The starting design was an antibody Fv modelled against a UBC core domain-containing protein from Halobacteria. Every structure and binding effect described here was computed, and none was measured.

Target: MDEELSKTKMQKQVGDLESSPLPNQYGWELEEDGLNLFVTLPCPKDGTAYELKVNFDNFPQQAPSYQFTEKWPNCPNINEDKGICIDGTRECYTAFNHDERREDWDPDRFNLTTTLQKIYHLMRK

Starting design: VH: QVQLVQSGAEVKKPGSSVKVSCKASGGTSSNGPVIWVRQAPGQGLEWMGRISPLSGTTNYAQKFQGRVTITADKSTTTAYMELSSLRSEDTAVYYCARLTRTGDYALLADWGQGTLVTVSS VL: DIQMTQSPSTLSASVGDRVTITCRASQSISSRLAWYQQKPGKAPKLLIYKASNLQSGVPSRFSGSGSGTEFTLTISSLQPDDFATYYCQQDYVIQYTFGQGTKLEIK

Predicted complex (target, then binder):
Amino acid sequence: MDEELSKTKMQKQVGDLESSPLPNQYGWELEEDGLNLFVTLPCPKDGTAYELKVNFDNFPQQAPSYQFTEKWPNCPNINEDKGICIDGTRECYTAFNHDERREDWDPDRFNLTTTLQKIYHLMRK
Amino acid sequence: QVQLVQSGAEVKKPGSSVKVSCKASGGTSSNGPVIWVRQAPGQGLEWMGRISPLSGTTNYAQKFQGRVTITADKSTTTAYMELSSLRSEDTAVYYCARLTRTGDYALLADWGQGTLVTVSS
Amino acid sequence: DIQMTQSPSTLSASVGDRVTITCRASQSISSRLAWYQQKPGKAPKLLIYKASNLQSGVPSRFSGSGSGTEFTLTISSLQPDDFATYYCQQDYVIQYTFGQGTKLEIK
């Protein structure tokens, strides 16, 4: 996958996220660095700053990777050993794991904005 | 590599407002969050708030909530901090700093030169 | 808010001394602590990030350690250029806080 194509497709995804109400509603902070998007996700209870790295290598041929950079929230389906395996994450389609899902990655069905919303919902539990 | 250049010193009367600018120059830095910190004479560093220029999201220290407004202009790479209802206690040097990346870690390695705001009646 | 308490407030030492500055957090902040040096009339300068990582361009005589609630900054052999005020700062939560500072004076 051409790095320039992945960057262009990433910028579309980030633009859609920026224009959505979610970053302002949840207090998310965004920073692009190459093919990485860093998302600061404040914990609603105490303001703990979790930082999620979203990597767009070979996107859209492969799903973006979603990994916390340091501290990981303690919640279902978010685990440092297994990563974040939900629909729309690279970890769900490339890692051999106990996930019962067998769907192929589909960039027309899964996007950055809804995937981040699902992750944030899980970490709030 | 990136230089943060702040607007010049200001003298203000109590009850007025001040708006300090912070412009990134000399590079193609990321649009990482910009934070604002102040330091009263002889005192320590006090965090005021931050903005994500990319999302427009702001977070303010509770002490300044209602009096501080932080904004950013992505096209000019400039952030602004406005403090209203100034008091003599707001006399301080105001610093901006930008979160920058070393690998996966965000650091406050790039600081502006500071802007002295003097509030006197 | 997470309170950051530095000790001592003032430290007098001679060139060549090993000095240690302590920073305590009111709750665990994991390793989310930075150290800054500030000289009069200058902006703070980052020395250490994530408790123990030396920032590029900082002399190797500076080191940091700790996790949880207690952290230290050590200067292994004090130089005249190290006369300054030192601050710790946590970024574990969005509401950043700084320690009150430690003024390092040469005896």
């Amino acid at each position: 996958m051409d790095e320039e194509l992945s960057k262009t497709k990433m910028q579309k995804q980030v633009g859609d996220l920026e224009s959505s109400p979610l970053p302002n509603q949840y207090g998310w902070e965004l920073e692009e660095d190459g093919l990485n998007l860093f998302v600061t996700l404040p914990c609603p209870k105490d303001g703990t700053a979790y930082e999620l790295k979203v990597n767009f290598d070979n996107f859209p041929q492969q799903a973006p990777s979603y990994q916390f950079t340091e501290k990981w929230p303690n919640c279902p389906n978010i685990n440092e050993d297994k990563g974040i395996c939900i629909d729309g994450t690279r970890e769900c389609y490339t890692a051999f794991n106990h996930d019962e899902r067998r769907e192929d990655w589909d960039p027309d069905r899964f996007n950055l904005t809804t995937t981040l919303q699902k992750i944030y919902h899980l970490m709030r539990k | 590599q990136v230089q943060l250049v702040q607007s010049g010193a200001e003298v203000k009367k109590p009850g007025s407002s001040v708006k300090v600018s912070c412009k990134a120059s000399g590079g193609t830095s990321s649009n990482g969050p910009v934070i604002w910190v102040r330091q009263a004479p002889g005192q320590g560093l006090e965090w005021m708030g931050r903005i994500s220029p990319l999302s427009g999201t702001t977070n303010y220290a509770q002490k300044f909530q209602g009096r501080v407004t932080i904004t950013a202009d992505k096209s000019t790479t400039t952030a602004y901090m406005e403090l209203s209802s100034l008091r003599s206690e707001d006399t301080a040097v105001y610093y901006c700093a930008r979160l920058t990346r070393t690998g996966d870690y965000a650091l406050l390695a790039d600081w502006g030169q500071g802007t002295l705001v003097t509030v006197s009646s | 808010d997470i309170q950051m308490t530095q000790s001592p407030s003032t430290l007098s030492a001679s060139v060549g001394d090993r000095v240690t500055i302590t920073c305590r957090a009111s709750q665990s902040i994991s390793s989310r602590l930075a150290w800054y040096q500030q000289k009069p009339g200058k902006a703070p300068k980052l020395l250490i990030y994530k408790a123990s990582n030396l920032q590029s361009g900082v002399p190797s005589r500076f080191s940091g350690s700790g996790s949880g609630t207690e952290f230290t900054l050590t200067i292994s052999s004090l130089q005249p250029d190290d006369f300054a005020t030192y601050y710790c700062q946590q970024d574990y939560v969005i509401q950043y806080t700084f320690g009150q500072g430690t003024k390092l004076e040469i005896k």

Residues are numbered sequentially along each chain, not by an antibody convention. CDR-H2 lay along target residues Gly27 to Glu31, hydrogen-bonding to the backbone, while CDR-H3 reached across the strands bearing target Phe38, Glu51 and Lys53. VL met the target around Pro42, Ala49, Glu70 and Lys71. Each step edited the best design so far, called the parent.

## Step 1: VH Arg101 and VL Tyr92

The edits were VH Arg101 to Lys and VL Tyr92 to Trp. The arginine had formed salt bridges with target Glu31 and Glu51 and rested on Phe38; the tyrosine had leaned on target Lys71. Relative to the parent, the variant probably bound far worse. It could not be placed reliably. Lysine may bridge separate carboxylates less well than a broad guanidinium group, although the bulkier tryptophan could also have been responsible.

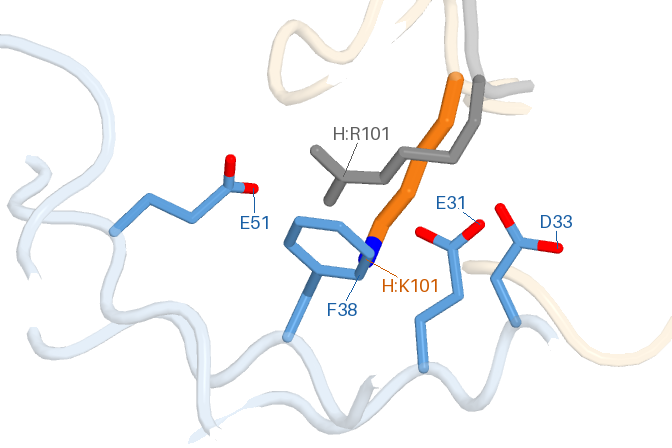
VH Arg101 (gray) to Lys (orange), overlaid on the parent's pose, with target Glu31, Asp33, Phe38 and Glu51 in blue. In every panel, a dashed line is a polar contact in that particular model; some don't hold up in repeat predictions, and the text doesn't count them.

## Step 2: VH Arg50 and Arg101

VH Arg50, salt-bridged to target Glu29, was changed to Leu, and VH Arg101, the partner of target Glu31 and Glu51, to Tyr. Under these edits, predicted affinity fell steeply. No dependable complex emerged, plausibly because both edits removed positive charge facing acidic strands.

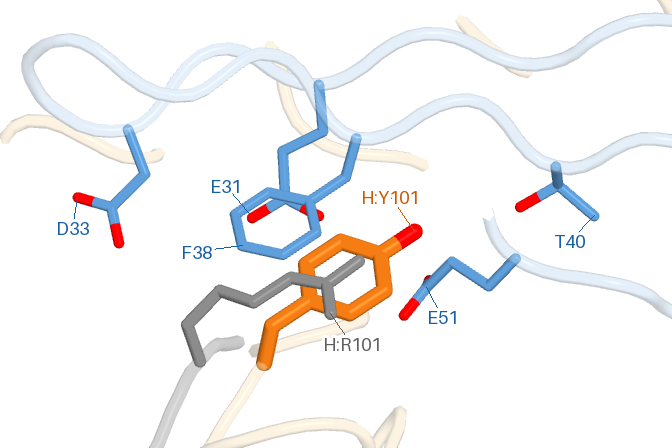
VH Arg101 to Tyr, overlaid on the parent's pose, near target Glu31, Phe38 and Glu51.

## Step 3: VH Asp104 and Tyr105

This step combined VH Asp104 to Pro with VH Tyr105 to Phe. The aspartate had paired with target Lys53 and touched Phe38 and Thr69; the tyrosine had no lasting contact. Modelled with the target, the variant appeared a much weaker binder, and its position was uncertain. Proline removed the charge and may have distorted CDR-H3, but the lost tyrosine hydroxyl was not tested separately.

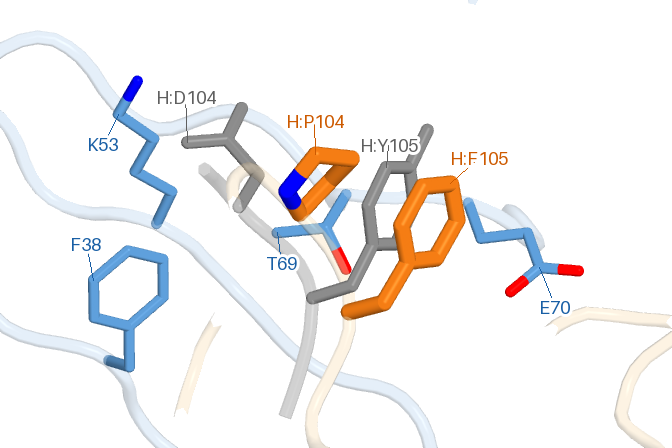
VH Asp104 to Pro and Tyr105 to Phe, overlaid on the parent's pose, with target Phe38, Lys53, Thr69 and Glu70.

## Step 4: VH Arg50 and VL Ser31

The edits were VH Arg50 to Trp, at the salt bridge to target Glu29, and VL Ser31 to Thr, at a position without persistent contact. Together they pushed predicted binding sharply downward. The pose was unresolved. As in step 2, a neutral residue faced Glu29, which suggested a need for the charge, though neither step isolated it.

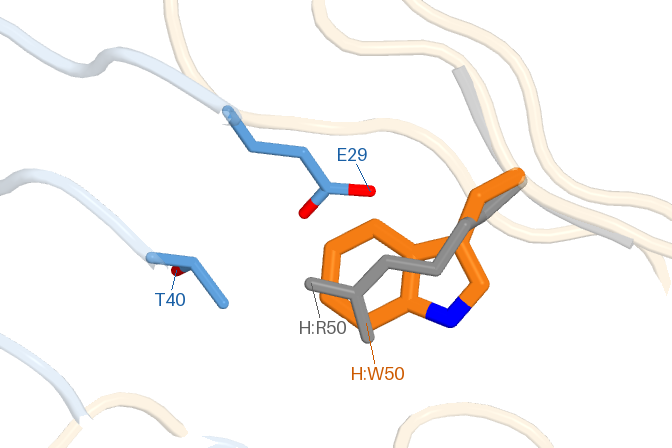
VH Arg50 to Trp, overlaid on the parent's pose, beside target Glu29 and Thr40.

## Step 5: VH Gly103 and VL Asp91

VH Gly103 to Leu was paired with VL Asp91 to Thr. Neither original residue, in CDR-H3 and CDR-L3 respectively, touched the target consistently. The variant's affinity was estimated to be far below the parent's, with no reliable placement. Contacts did not explain this; CDR-H3 may have needed the backbone freedom of glycine.

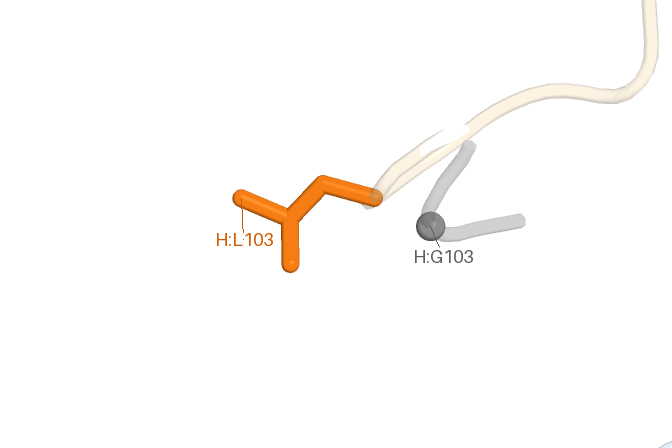
VH Gly103 to Leu, overlaid on the parent's pose, with no target residue near enough to draw.

## Step 6: VH Ser30 and Tyr105

VH Ser30, which grazed target Glu31, became Arg, and VH Tyr105, which had no regular partner, became Pro. Grafting these edits onto the parent greatly loosened its predicted grip. No trustworthy pose remained. Little direct contact had been at stake, so a proline-induced change in CDR-H3 or crowding by the arginine were possible causes.

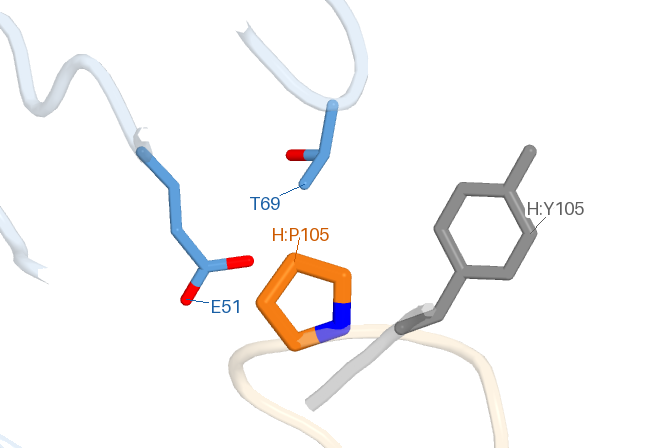
VH Tyr105 to Pro, overlaid on the parent's pose, near target Glu51 and Thr69.

## Step 7: VH Gly32 and VL Ser31

The edits were VH Gly32 to Tyr and VL Ser31 to Gly. The glycine had only brushed target Glu31, and the serine had no sustained contact. Compared with the parent, the variant probably bound far worse. Its docking was ambiguous. An aromatic ring may not have fitted so close to the target strand, although the VL edit could have contributed.

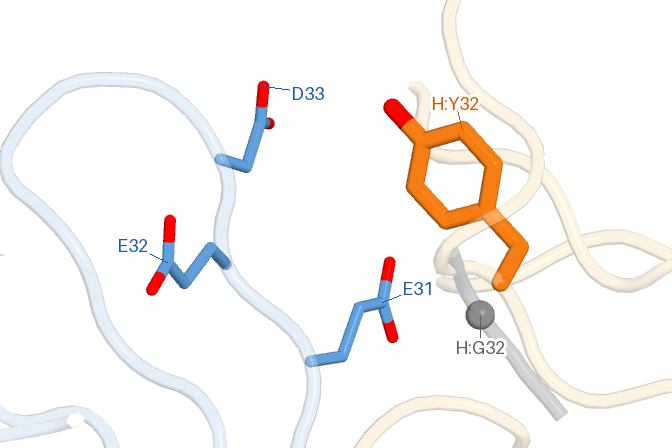
VH Gly32 to Tyr, with target Glu31, Glu32 and Asp33.

## Step 8: VH Leu54

The only edit was VH Leu54 to His, in CDR-H2, where leucine had nestled against target Glu18, Leu30 and Glu31. With this edit, computed affinity dropped markedly, and no well-defined complex was obtained. The site between helix and strand apparently suited an aliphatic side chain better than a flat, polar ring, despite the nearby acids.

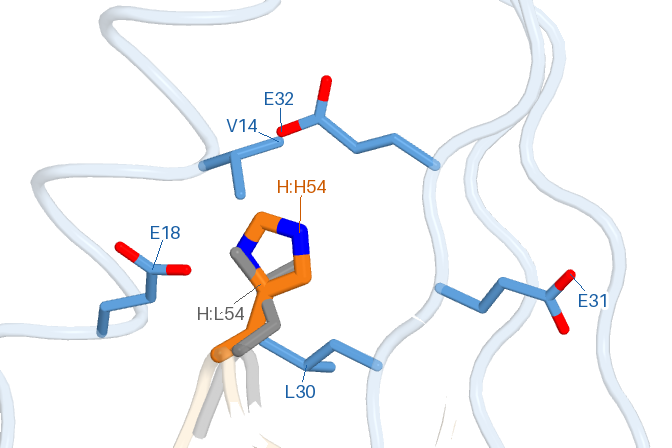
VH Leu54 to His, among target Val14, Glu18, Leu30, Glu31 and Glu32.

## Step 9: VH Asn31 and Ala106

VH Asn31, in slight contact with target Leu30, was changed to Thr, and VH Ala106, without a steady partner, to Arg. In the modelled complex, the variant appeared a stronger binder, and it became the parent.

VH Thr31 hydrogen-bonded to the backbone of target Glu32. VH Arg106 formed salt bridges with target Glu31 and Glu51 and a hydrogen bond with Thr40. Packing was lost between VH Arg50 and target Glu29, and between VH Asp104 and target Lys53. Added positive charge probably suited the acidic patch, but the two edits could not be credited separately.

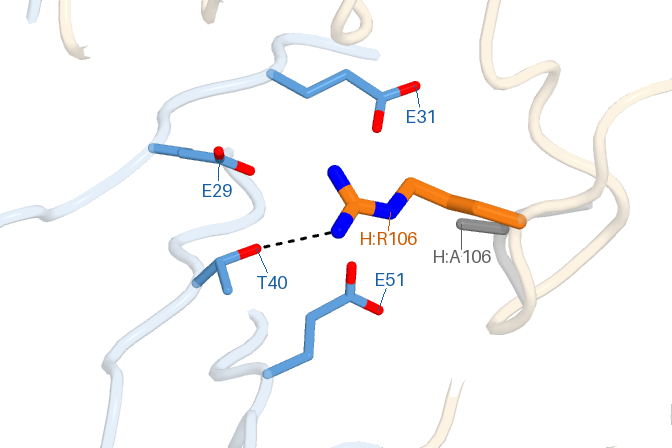
VH Ala106 to Arg, with target Glu29, Glu31, Thr40 and Glu51.

## Step 10: VH Pro33

The edit was VH Pro33 to Thr, in CDR-H1, where proline had marginal contact with target Glu29. It moved predicted binding upward and was carried forward.

Threonine both packed against Glu29 and hydrogen-bonded to it, which proline cannot do as a donor. This probably outweighed the packing lost between VH Arg101 and target Glu31, and between VL Ile94 and target Thr40.

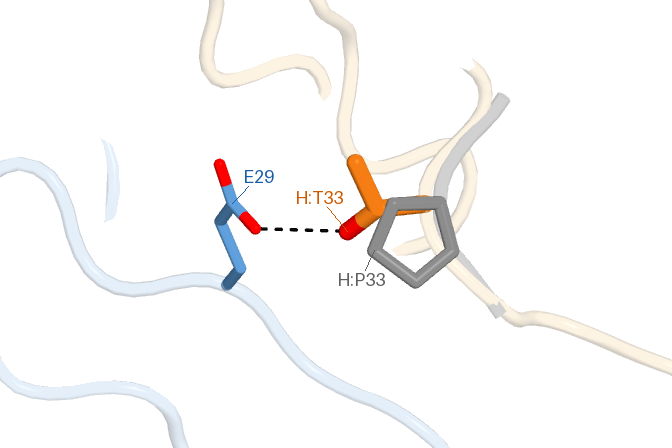
VH Pro33 to Thr, beside target Glu29.

## Step 11: VL Val93

VL Val93, which lay against target Gly47, was changed to Ser. The variant's affinity was estimated to be close to the parent's, and the edit was not kept. Serine only skimmed target Gly47 and Ala49, while VH Thr57 gained a backbone hydrogen bond with target Asn24. Either these changes offset each other or the valine contributed little.

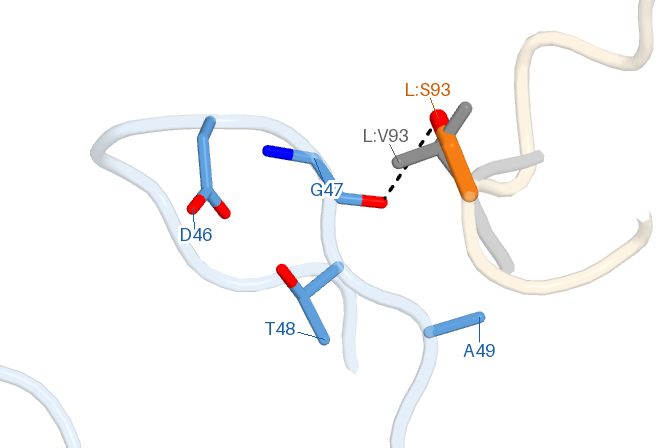
VL Val93 to Ser, near target Asp46, Gly47, Thr48 and Ala49.

## Step 12: VH Thr28

The edit was VH Thr28 to Ser, at a CDR-H1 position that did not engage the target. Introducing it left the predicted grip essentially unchanged, and the parent was retained. Serine also stayed clear of the target, so the missing methyl group presumably mattered little.

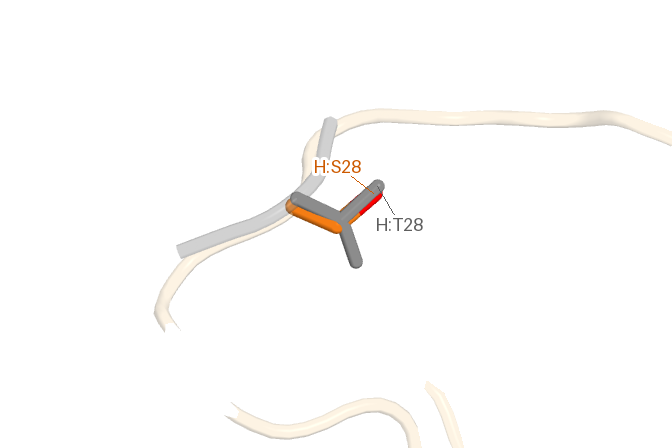
VH Thr28 to Ser, with no target residue within drawing range.

## Step 13: VL Ser30

VL Ser30, a CDR-L1 residue with no stable contact, was changed to Asp. The variant probably bound about as well as the parent and was not adopted. Aspartate did form a salt bridge with target Lys71, but an exposed ion pair may gain little more than it costs in desolvation.

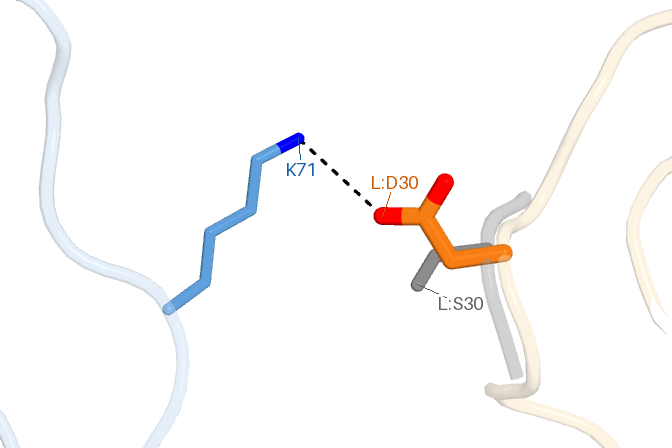
VL Ser30 to Asp, with target Lys71.

## Step 14: VH Leu54 and Thr57

The edits were VH Leu54 to Gly and VH Thr57 to Asp. In this parent, leucine touched target Glu18, Leu30 and Glu32; threonine hydrogen-bonded to the backbone of target Pro23 and Trp28 and sat against Gly27 and Trp28. Under these edits, expected affinity fell heavily, and the pose became indeterminate. Glycine removed the leucine's packing, echoing step 8, while aspartate may have put a charge against backbone carbonyls. Either could have sufficed.

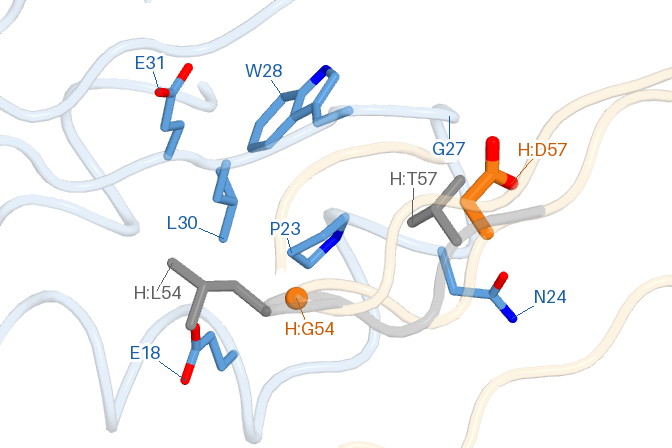
VH Leu54 to Gly and Thr57 to Asp, near target Glu18, Pro23, Trp28 and Leu30.

## Step 15: VL Ser30 and Asp91

VL Ser30 to Asp was combined with VL Asp91 to Ser. In the parent, Ser30 had no steady partner and Asp91 lightly touched target Ala49. As modelled, the variant appeared a stronger binder, and both edits were kept.

VL Asp30 again paired with target Lys71, and VL Ser91 still only grazed Ala49. VL Arg32 gained a hydrogen bond to the Ala49 backbone and packing against Lys71, and VH Arg106 packed against target Glu51. Since Asp30 alone had been neutral, Ser91 seemed to make the difference, perhaps by freeing those arginines from a competing charge. It was not tested without Asp30.

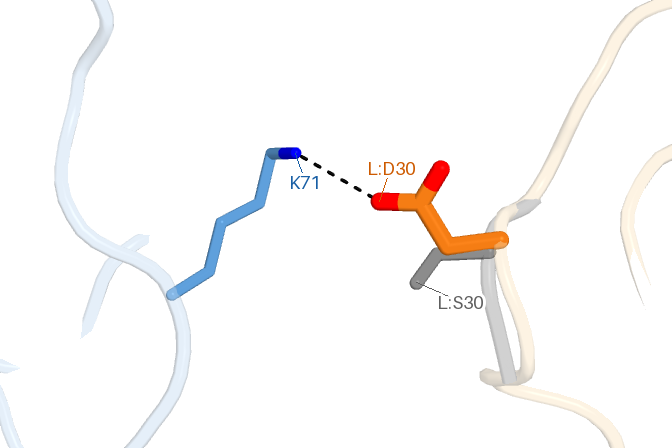
VL Ser30 to Asp, shown next to target Lys71.

## The resulting design

The best design overall came from step 15 and carried VH Thr31, Thr33 and Arg106 with VL Asp30 and Ser91. Its interface was modelled with confidence, and it was predicted to bind far better than the starting design.

Final design: VH: QVQLVQSGAEVKKPGSSVKVSCKASGGTSSTGTVIWVRQAPGQGLEWMGRISPLSGTTNYAQKFQGRVTITADKSTTTAYMELSSLRSEDTAVYYCARLTRTGDYRLLADWGQGTLVTVSS VL: DIQMTQSPSTLSASVGDRVTITCRASQSIDSRLAWYQQKPGKAPKLLIYKASNLQSGVPSRFSGSGSGTEFTLTISSLQPDDFATYYCQQSYVIQYTFGQGTKLEIK

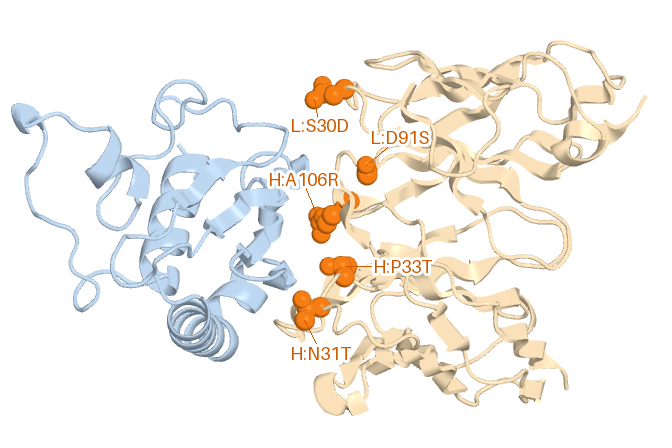
The whole final complex, with the target pale blue, the binder pale orange and side chains that differ from the start as orange spheres.

## What the target favored

The predictions favored arginines facing the acidic strands: VH Arg50 at target Glu29, Arg101 at Glu31 and Glu51, and Arg106 at Glu51 and Thr40. Small hydroxyl side chains complemented them, with VH Thr33 bonding to target Glu29, and VH Thr31, Ser52, Ser55 and Thr57 to exposed target backbone. Aliphatic packing was preferred at VH Leu54.

Around this core, VH Lys74 paired with target Glu18, VH Asp104 with target Lys53, VL Arg32 with target Glu70 and VL Asp30 with target Lys71, the last helping only in combination with serine at VL position 91.

The predictions argued most directly against histidine in place of VH Leu54. On the weaker evidence of paired edits, they also disfavored replacing VH Arg50, Arg101 or Thr57, adding bulk at VH Gly32 or Gly103, and putting proline at VH positions 104 or 105.